Engineer: The target is a MalT-like TPR region domain-containing protein from Merismopedia glauca: MNGQCYALLMLGFIHLWQDDYPRAISYFQDTLSQAKLYRYKHHMAISLAQLSYIYSGTDRIDLAQKLAKQALAVARKTDNAFFQLHH

The starting design is a 90-residue minibinder: MEFFKEAVKEILREAVKNGYPEVPLVLPSEKGRPLPAKLIPIQENGKLIIKAKLENKNGKVYDFEIETSDDEDVDDGVIDRLFKLVDEVS

How does it sit?

Analyst: Structures and outcomes alike come from computational prediction, with nothing measured in a lab. The binder's first helix lies against target helices, from His42 to Ala49 and from Ala68 to Arg76. Its first strand crosses target Met10, Phe13 and Leu16, with a backbone hydrogen bond to Gln50. Its second strand reaches target Trp17, Asp19 and Tyr53.

Engineer: In the binder's first helix, Glu10 rests against target Leu72, Ala75 and Arg76. What does p.Glu10Gln do?

Analyst: Predicted affinity is lower, so the starting sequence remains the working design. The variant cannot be placed reliably. Losing a negative charge beside target Arg76 is a plausible cause.

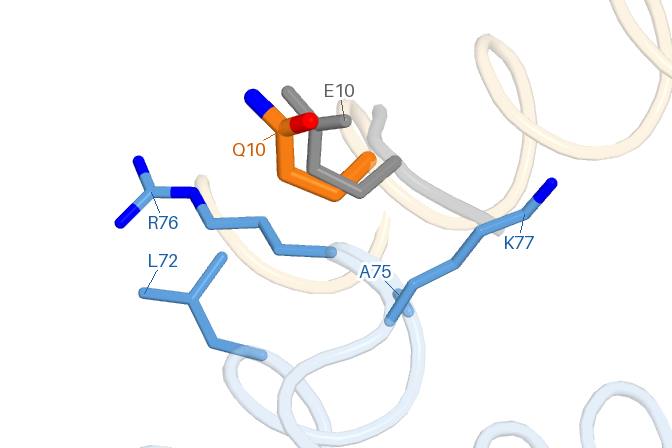
Binder p.Glu10Gln near target Leu72, Ala75 and Arg76, with the old side chain gray, the new one orange and target residues blue. These views use one predicted model apiece and draw its polar contacts as dashes; the description keeps to bonds found in a majority of the models.

Engineer: Pro34, in the second strand, touches target Tyr53. What about p.Pro34Lys?

Analyst: It is computed to be favorable and is kept. Lys34 still touches the target's Tyr53, and adds Leu16, a salt bridge with Asp19 and a hydrogen bond to Tyr21. Binder Arg33 loses its bonds to target Trp17 and Asp19, and binder Glu22 its bond to target Tyr6. Lysine probably suits this mixed surface by pairing a greasy stem with a charged tip.

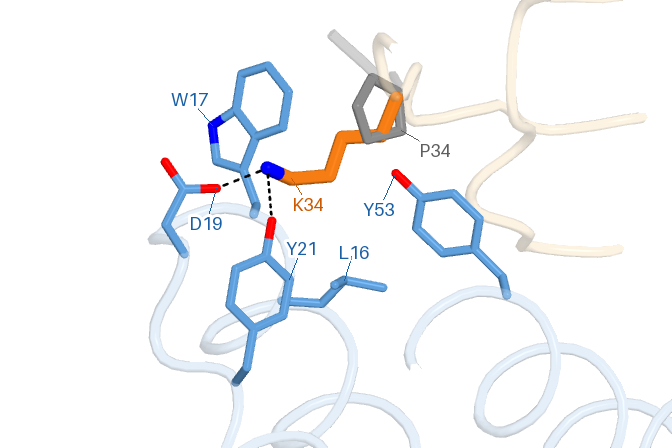
Binder p.Pro34Lys with target Leu16, Asp19, Tyr21 and Tyr53.

Engineer: In the helix, Glu6 touches target Leu72 and pairs with Arg76, while Ile11 covers target Ala45 and Ile46. How does p.Glu6Gln with p.Ile11Val fare?

Analyst: The pair is predicted to be deleterious and is dropped. Both positions keep their packing partners, but the salt bridge disappears. That loss, a looser fit from the smaller valine, or both could be responsible.

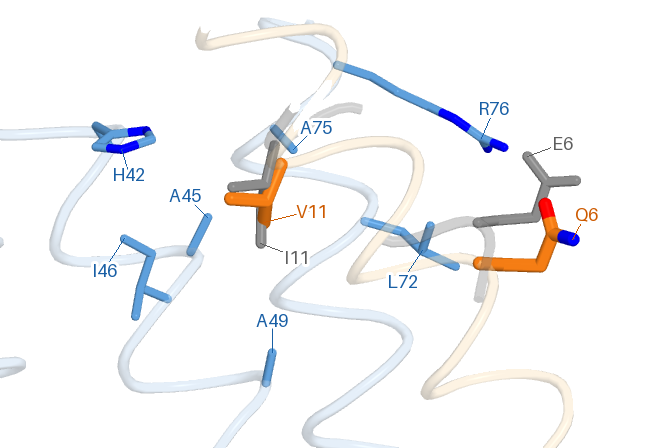
Binder p.Glu6Gln and p.Ile11Val with target Ala45, Ile46, Leu72 and Arg76.

Engineer: And p.Phe3Leu with p.Asn18Glu, in the same helix? Phe3 meets target Gln65, Ala68 and Lys69, while binder Asn18 has no consistent partner.

Analyst: Predicted affinity is higher, and both join the working design. Leu3 keeps target Gln65 and Lys69, and Glu18 forms a salt bridge with target Lys77. Binder Phe4 gains target Tyr53, while binder Ala7 and Glu10 lose target Ala71 and Ala75, respectively. The charge pair may help, but neither substitution is tested alone.

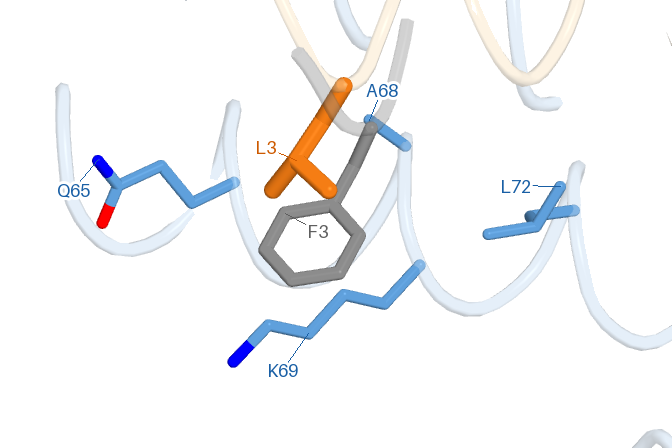
Binder p.Phe3Leu with target Gln65, Ala68 and Lys69.

Engineer: Loop residue Tyr20 leans on target His42, and first-strand Pro24 on target Met10 and Phe13. What follows from p.Tyr20Ile with p.Pro24Gln?

Analyst: Together they are predicted to be beneficial, and both carry forward. The new side chains touch the same target residues, so the contacts do not explain the gain.

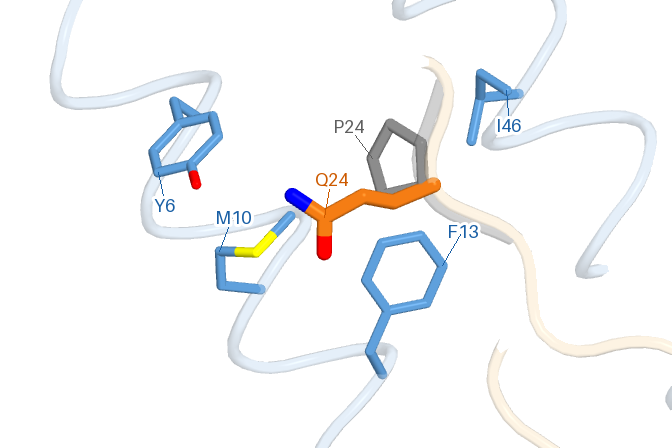
Binder p.Pro24Gln with target Tyr6, Met10 and Phe13.

Engineer: Helix residue Phe4 lies against target Ala49 and Tyr53. What about p.Phe4Thr?

Analyst: It is computed to be strongly unfavorable, so Phe4 stays. No dependable binding arrangement emerges. Threonine is presumably too small and polar to replace the ring, and it is also a poorer helix former.

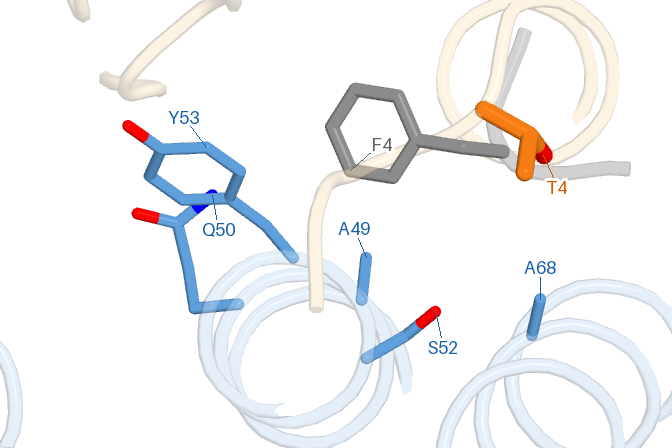
Binder p.Phe4Thr, laid onto the earlier design's pose, with target Ala49 and Tyr53.

Engineer: Binder Lys34 now contacts target Leu16, Trp17 and Tyr53 and bonds to Asp19 and Tyr21. Along the same strand, Pro36 touches target Trp17. What about p.Lys34Tyr with p.Pro36Val?

Analyst: This variant's predicted affinity is lower, and neither substitution is kept. The packing partners remain, but position 34 loses its salt bridge and hydrogen bond. Binder Lys57 picks up target Asp19, apparently without compensating, though the valine may also contribute to the decline.

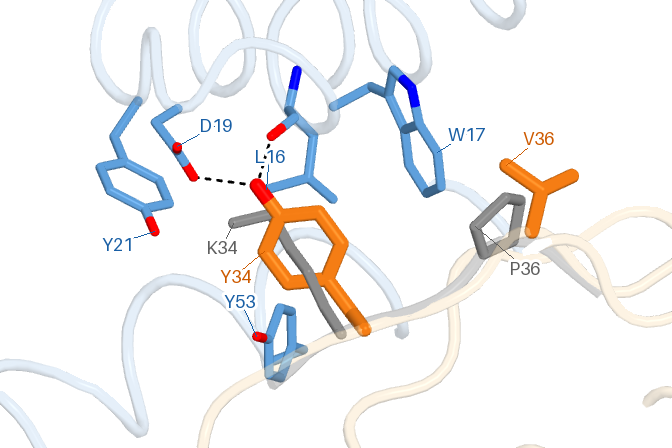
Binder p.Lys34Tyr and p.Pro36Val with target Trp17, Asp19 and Tyr21.

Engineer: First-strand Pro28 sits against target Tyr53. How does p.Pro28Ile compare?

Analyst: It is predicted to be highly deleterious and is discarded. Ile28 still reaches that tyrosine, so the contacts offer no explanation. Proline's restricted backbone or ring shape may be what matters.

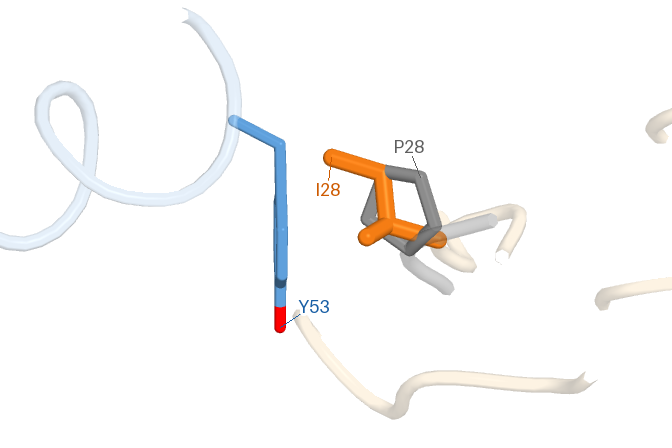
Binder p.Pro28Ile beside target Tyr53.

Engineer: Helix residue Lys17 has no lasting contact, and first-strand Leu25 touches target Ile46. What happens with p.Lys17Trp and p.Leu25Thr?

Analyst: The combination is computed to be unfavorable, so the working design stands. Trp17 reaches target Lys77, and Thr25 trades target Ile46 for a hydrogen bond to Gln50. Binder Leu3 gains target Ala68, while binder Gln24 loses target Phe13. Lost hydrophobic packing along the strand may outweigh the additions, but the two effects cannot be separated.

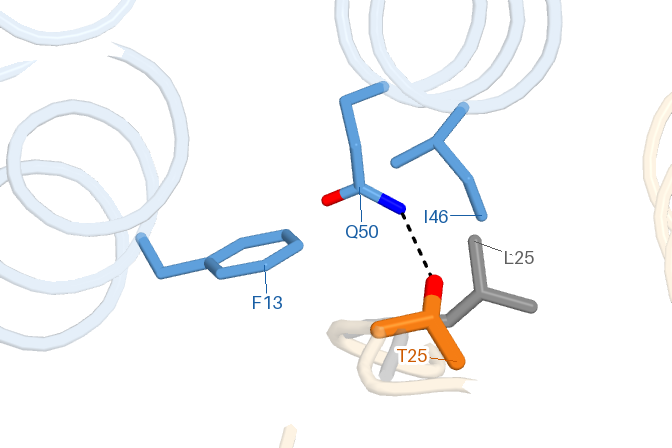
Binder p.Leu25Thr with target Phe13, Ile46 and Gln50.

Engineer: On that strand, Gln24 covers target Met10 and Phe13, and Pro28 meets target Tyr53. What about p.Gln24Val with p.Pro28Leu?

Analyst: Predicted affinity is much lower, and both are dropped. Val24 keeps only target Phe13, Leu28 retains target Tyr53, and binder Leu25 shifts from target Ile46 to Phe13. Both variants lacking Pro28 suffer badly, which suggests the proline matters, although Val24 could share the blame here.

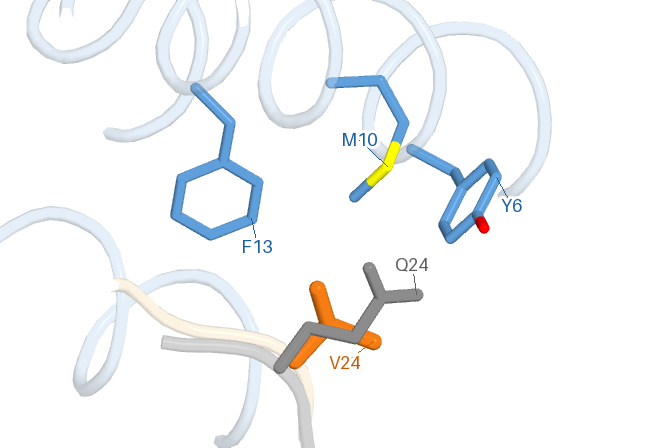
Binder p.Gln24Val with target Tyr6, Met10 and Phe13.

Engineer: Back in the helix, Ala7 only grazes target Ala68, Ala71 and Leu72. What does p.Ala7Gln do?

Analyst: It is predicted to be beneficial and enters the working design. Gln7 settles against those residues and target Ala49, so the longer side chain probably fills space that alanine leaves empty. Meanwhile, binder Leu3 exchanges target Gln65 and Lys69 for Ala68, and binder Lys34 loses target Tyr53.

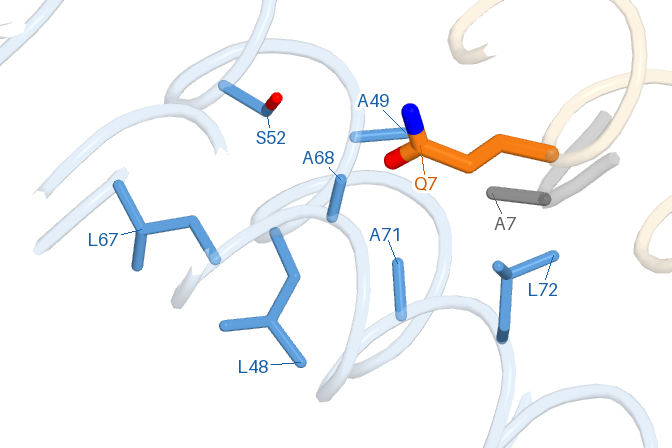
Binder p.Ala7Gln with target Ala49, Ala68, Ala71 and Leu72.

Engineer: With binder Leu3 now on target Ala68, how does p.Leu3Lys fare?

Analyst: The substitution is computed to be very unfavorable, so leucine stays. The variant's placement is too uncertain to read contacts from. A positive charge may be poorly tolerated against a nonpolar patch close to target Lys69.

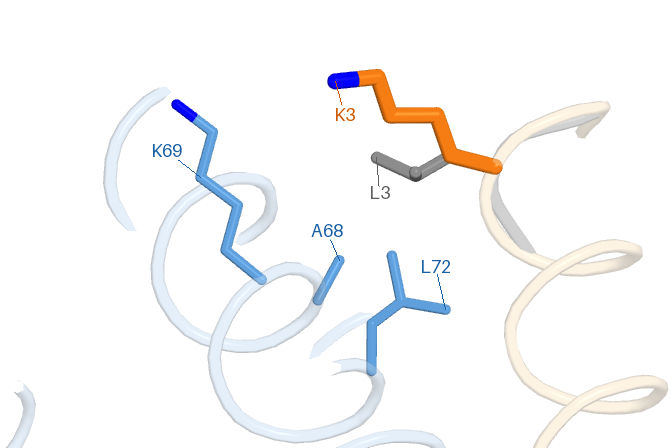
Binder p.Leu3Lys, laid onto the earlier design's pose, with target Ala68, Lys69 and Leu72.

Engineer: Third-strand Asn56 just brushes target Trp17. And p.Asn56Lys?

Analyst: That is predicted to be neutral and is not adopted. Lys56 makes similarly faint contact, while binder Lys34 loses its packing against target Trp17. Position 56 seems too peripheral to matter much.

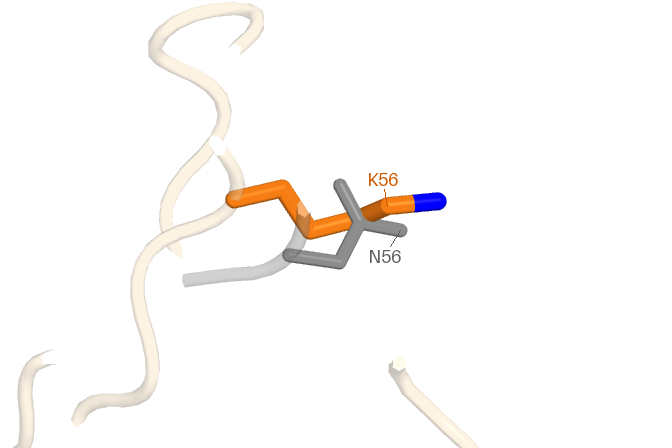
Binder p.Asn56Lys, with no target residue close enough to be drawn.

Engineer: Helix residue Glu6 touches target Leu72 and pairs with Arg76, and first-strand Val23 rests on target His42. What about p.Glu6Gly with p.Val23Ala?

Analyst: Predicted affinity is far lower, so neither carries forward. The model finds no trustworthy arrangement. Glycine removes the charge and may loosen the helix, while alanine offers the histidine less surface. Either could account for the drop.

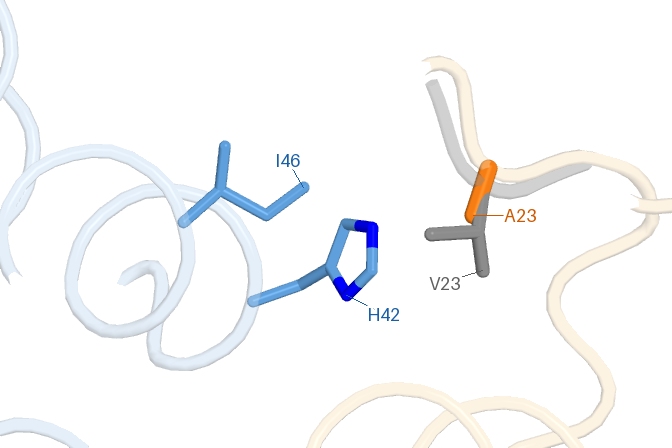
Binder p.Val23Ala, laid onto the earlier design's pose, with target His42 and Ile46.

Engineer: Second-strand Pro36 lies on target Trp17. What does p.Pro36Ile change?

Analyst: Predicted affinity is about the same, and the working design keeps proline. Ile36 holds the same contact. Binder Lys57 gains a hydrogen bond to the backbone of target Trp17, while binder Gln24 loses one to target Tyr6. Either nonpolar side chain appears able to cover the tryptophan.

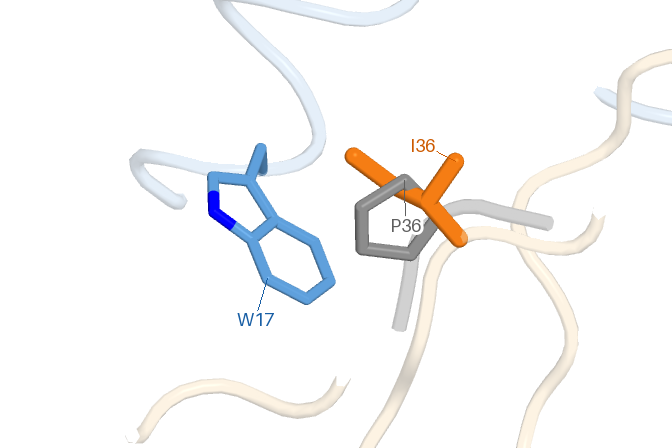
Binder p.Pro36Ile beside target Trp17.

Engineer: Helix residue Lys17 hardly reaches target Lys77. What about p.Lys17Ala?

Analyst: The effect is computed to be neutral, so lysine remains. Ala17 is just as marginal, and binder Glu14 gains contact with target Ala75. Any repulsion between the two lysines evidently costs little in this design.

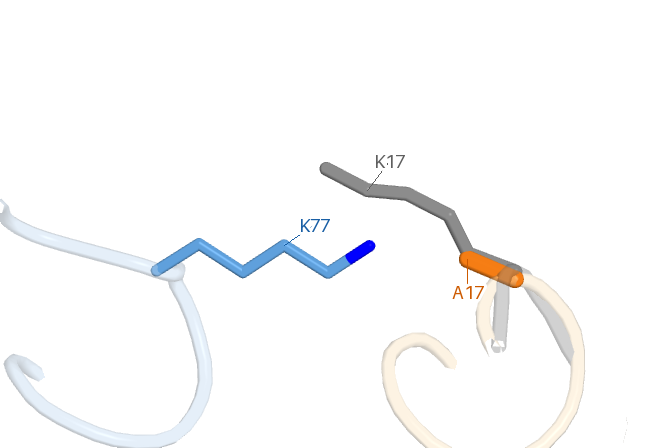
Binder p.Lys17Ala near target Lys77.

Engineer: Which design comes out best overall?

Analyst: The one carrying p.Phe3Leu, p.Ala7Gln, p.Asn18Glu, p.Tyr20Ile, p.Pro24Gln and p.Pro34Lys. Its predicted affinity is much higher than the starting design's, and its interface is modelled with confidence.

Its sequence is: MELFKEQVKEILREAVKEGIPEVQLVLPSEKGRKLPAKLIPIQENGKLIIKAKLENKNGKVYDFEIETSDDEDVDDGVIDRLFKLVDEVS

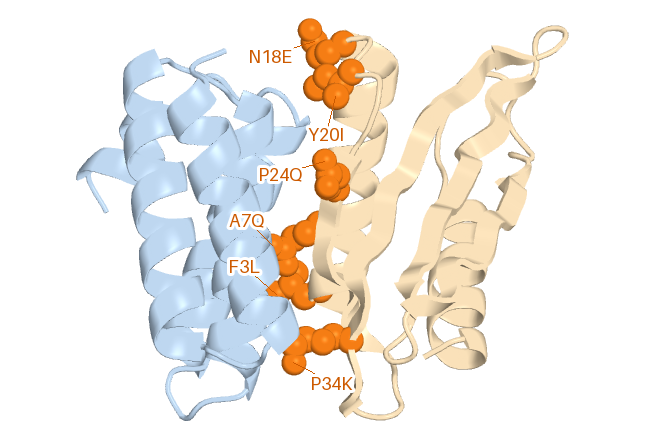
The whole final complex, with the target pale blue, the binder pale orange and side chains that differ from the start as orange spheres.

Engineer: So what does this target want from a binder?

Analyst: Along the binder's helix, the predictions favor nonpolar side chains against the target's alanine-rich face: Leu3 on target Ala68, Phe4 on target Ala49 and Tyr53, and Ile11 on target Ala45 and Ile46. Glutamine suits position 7 better than alanine, probably through its reach. Acidic residues at 6 and 10 pair with target Arg76. Binder Glu18 is less certain, since its salt bridge is not among the final contacts.

Target His42 is surrounded by the binder's hydrogen-bonding Glu14 and nonpolar Ile20 and Val23. On the first strand, the favored arrangement has Gln24 bonding to target Tyr6 and covering Met10 and Phe13, hydrophobic residues at 25 and 26, a backbone hydrogen bond to target Gln50, and proline at 28. On the second, the predictions favor lysine at 34 to engage target Asp19 and Tyr21, and accept proline or isoleucine at 36.

They disfavor lysine at 3, threonine at 4, loss of the charge at 10 and replacement of Pro28. Paired substitutions also caution against removing the charges at 6 and 34 or shrinking positions 11, 23 and 25, though those effects are not isolated. Alanine at 17 and lysine at 56, both on the rim, make little predicted difference.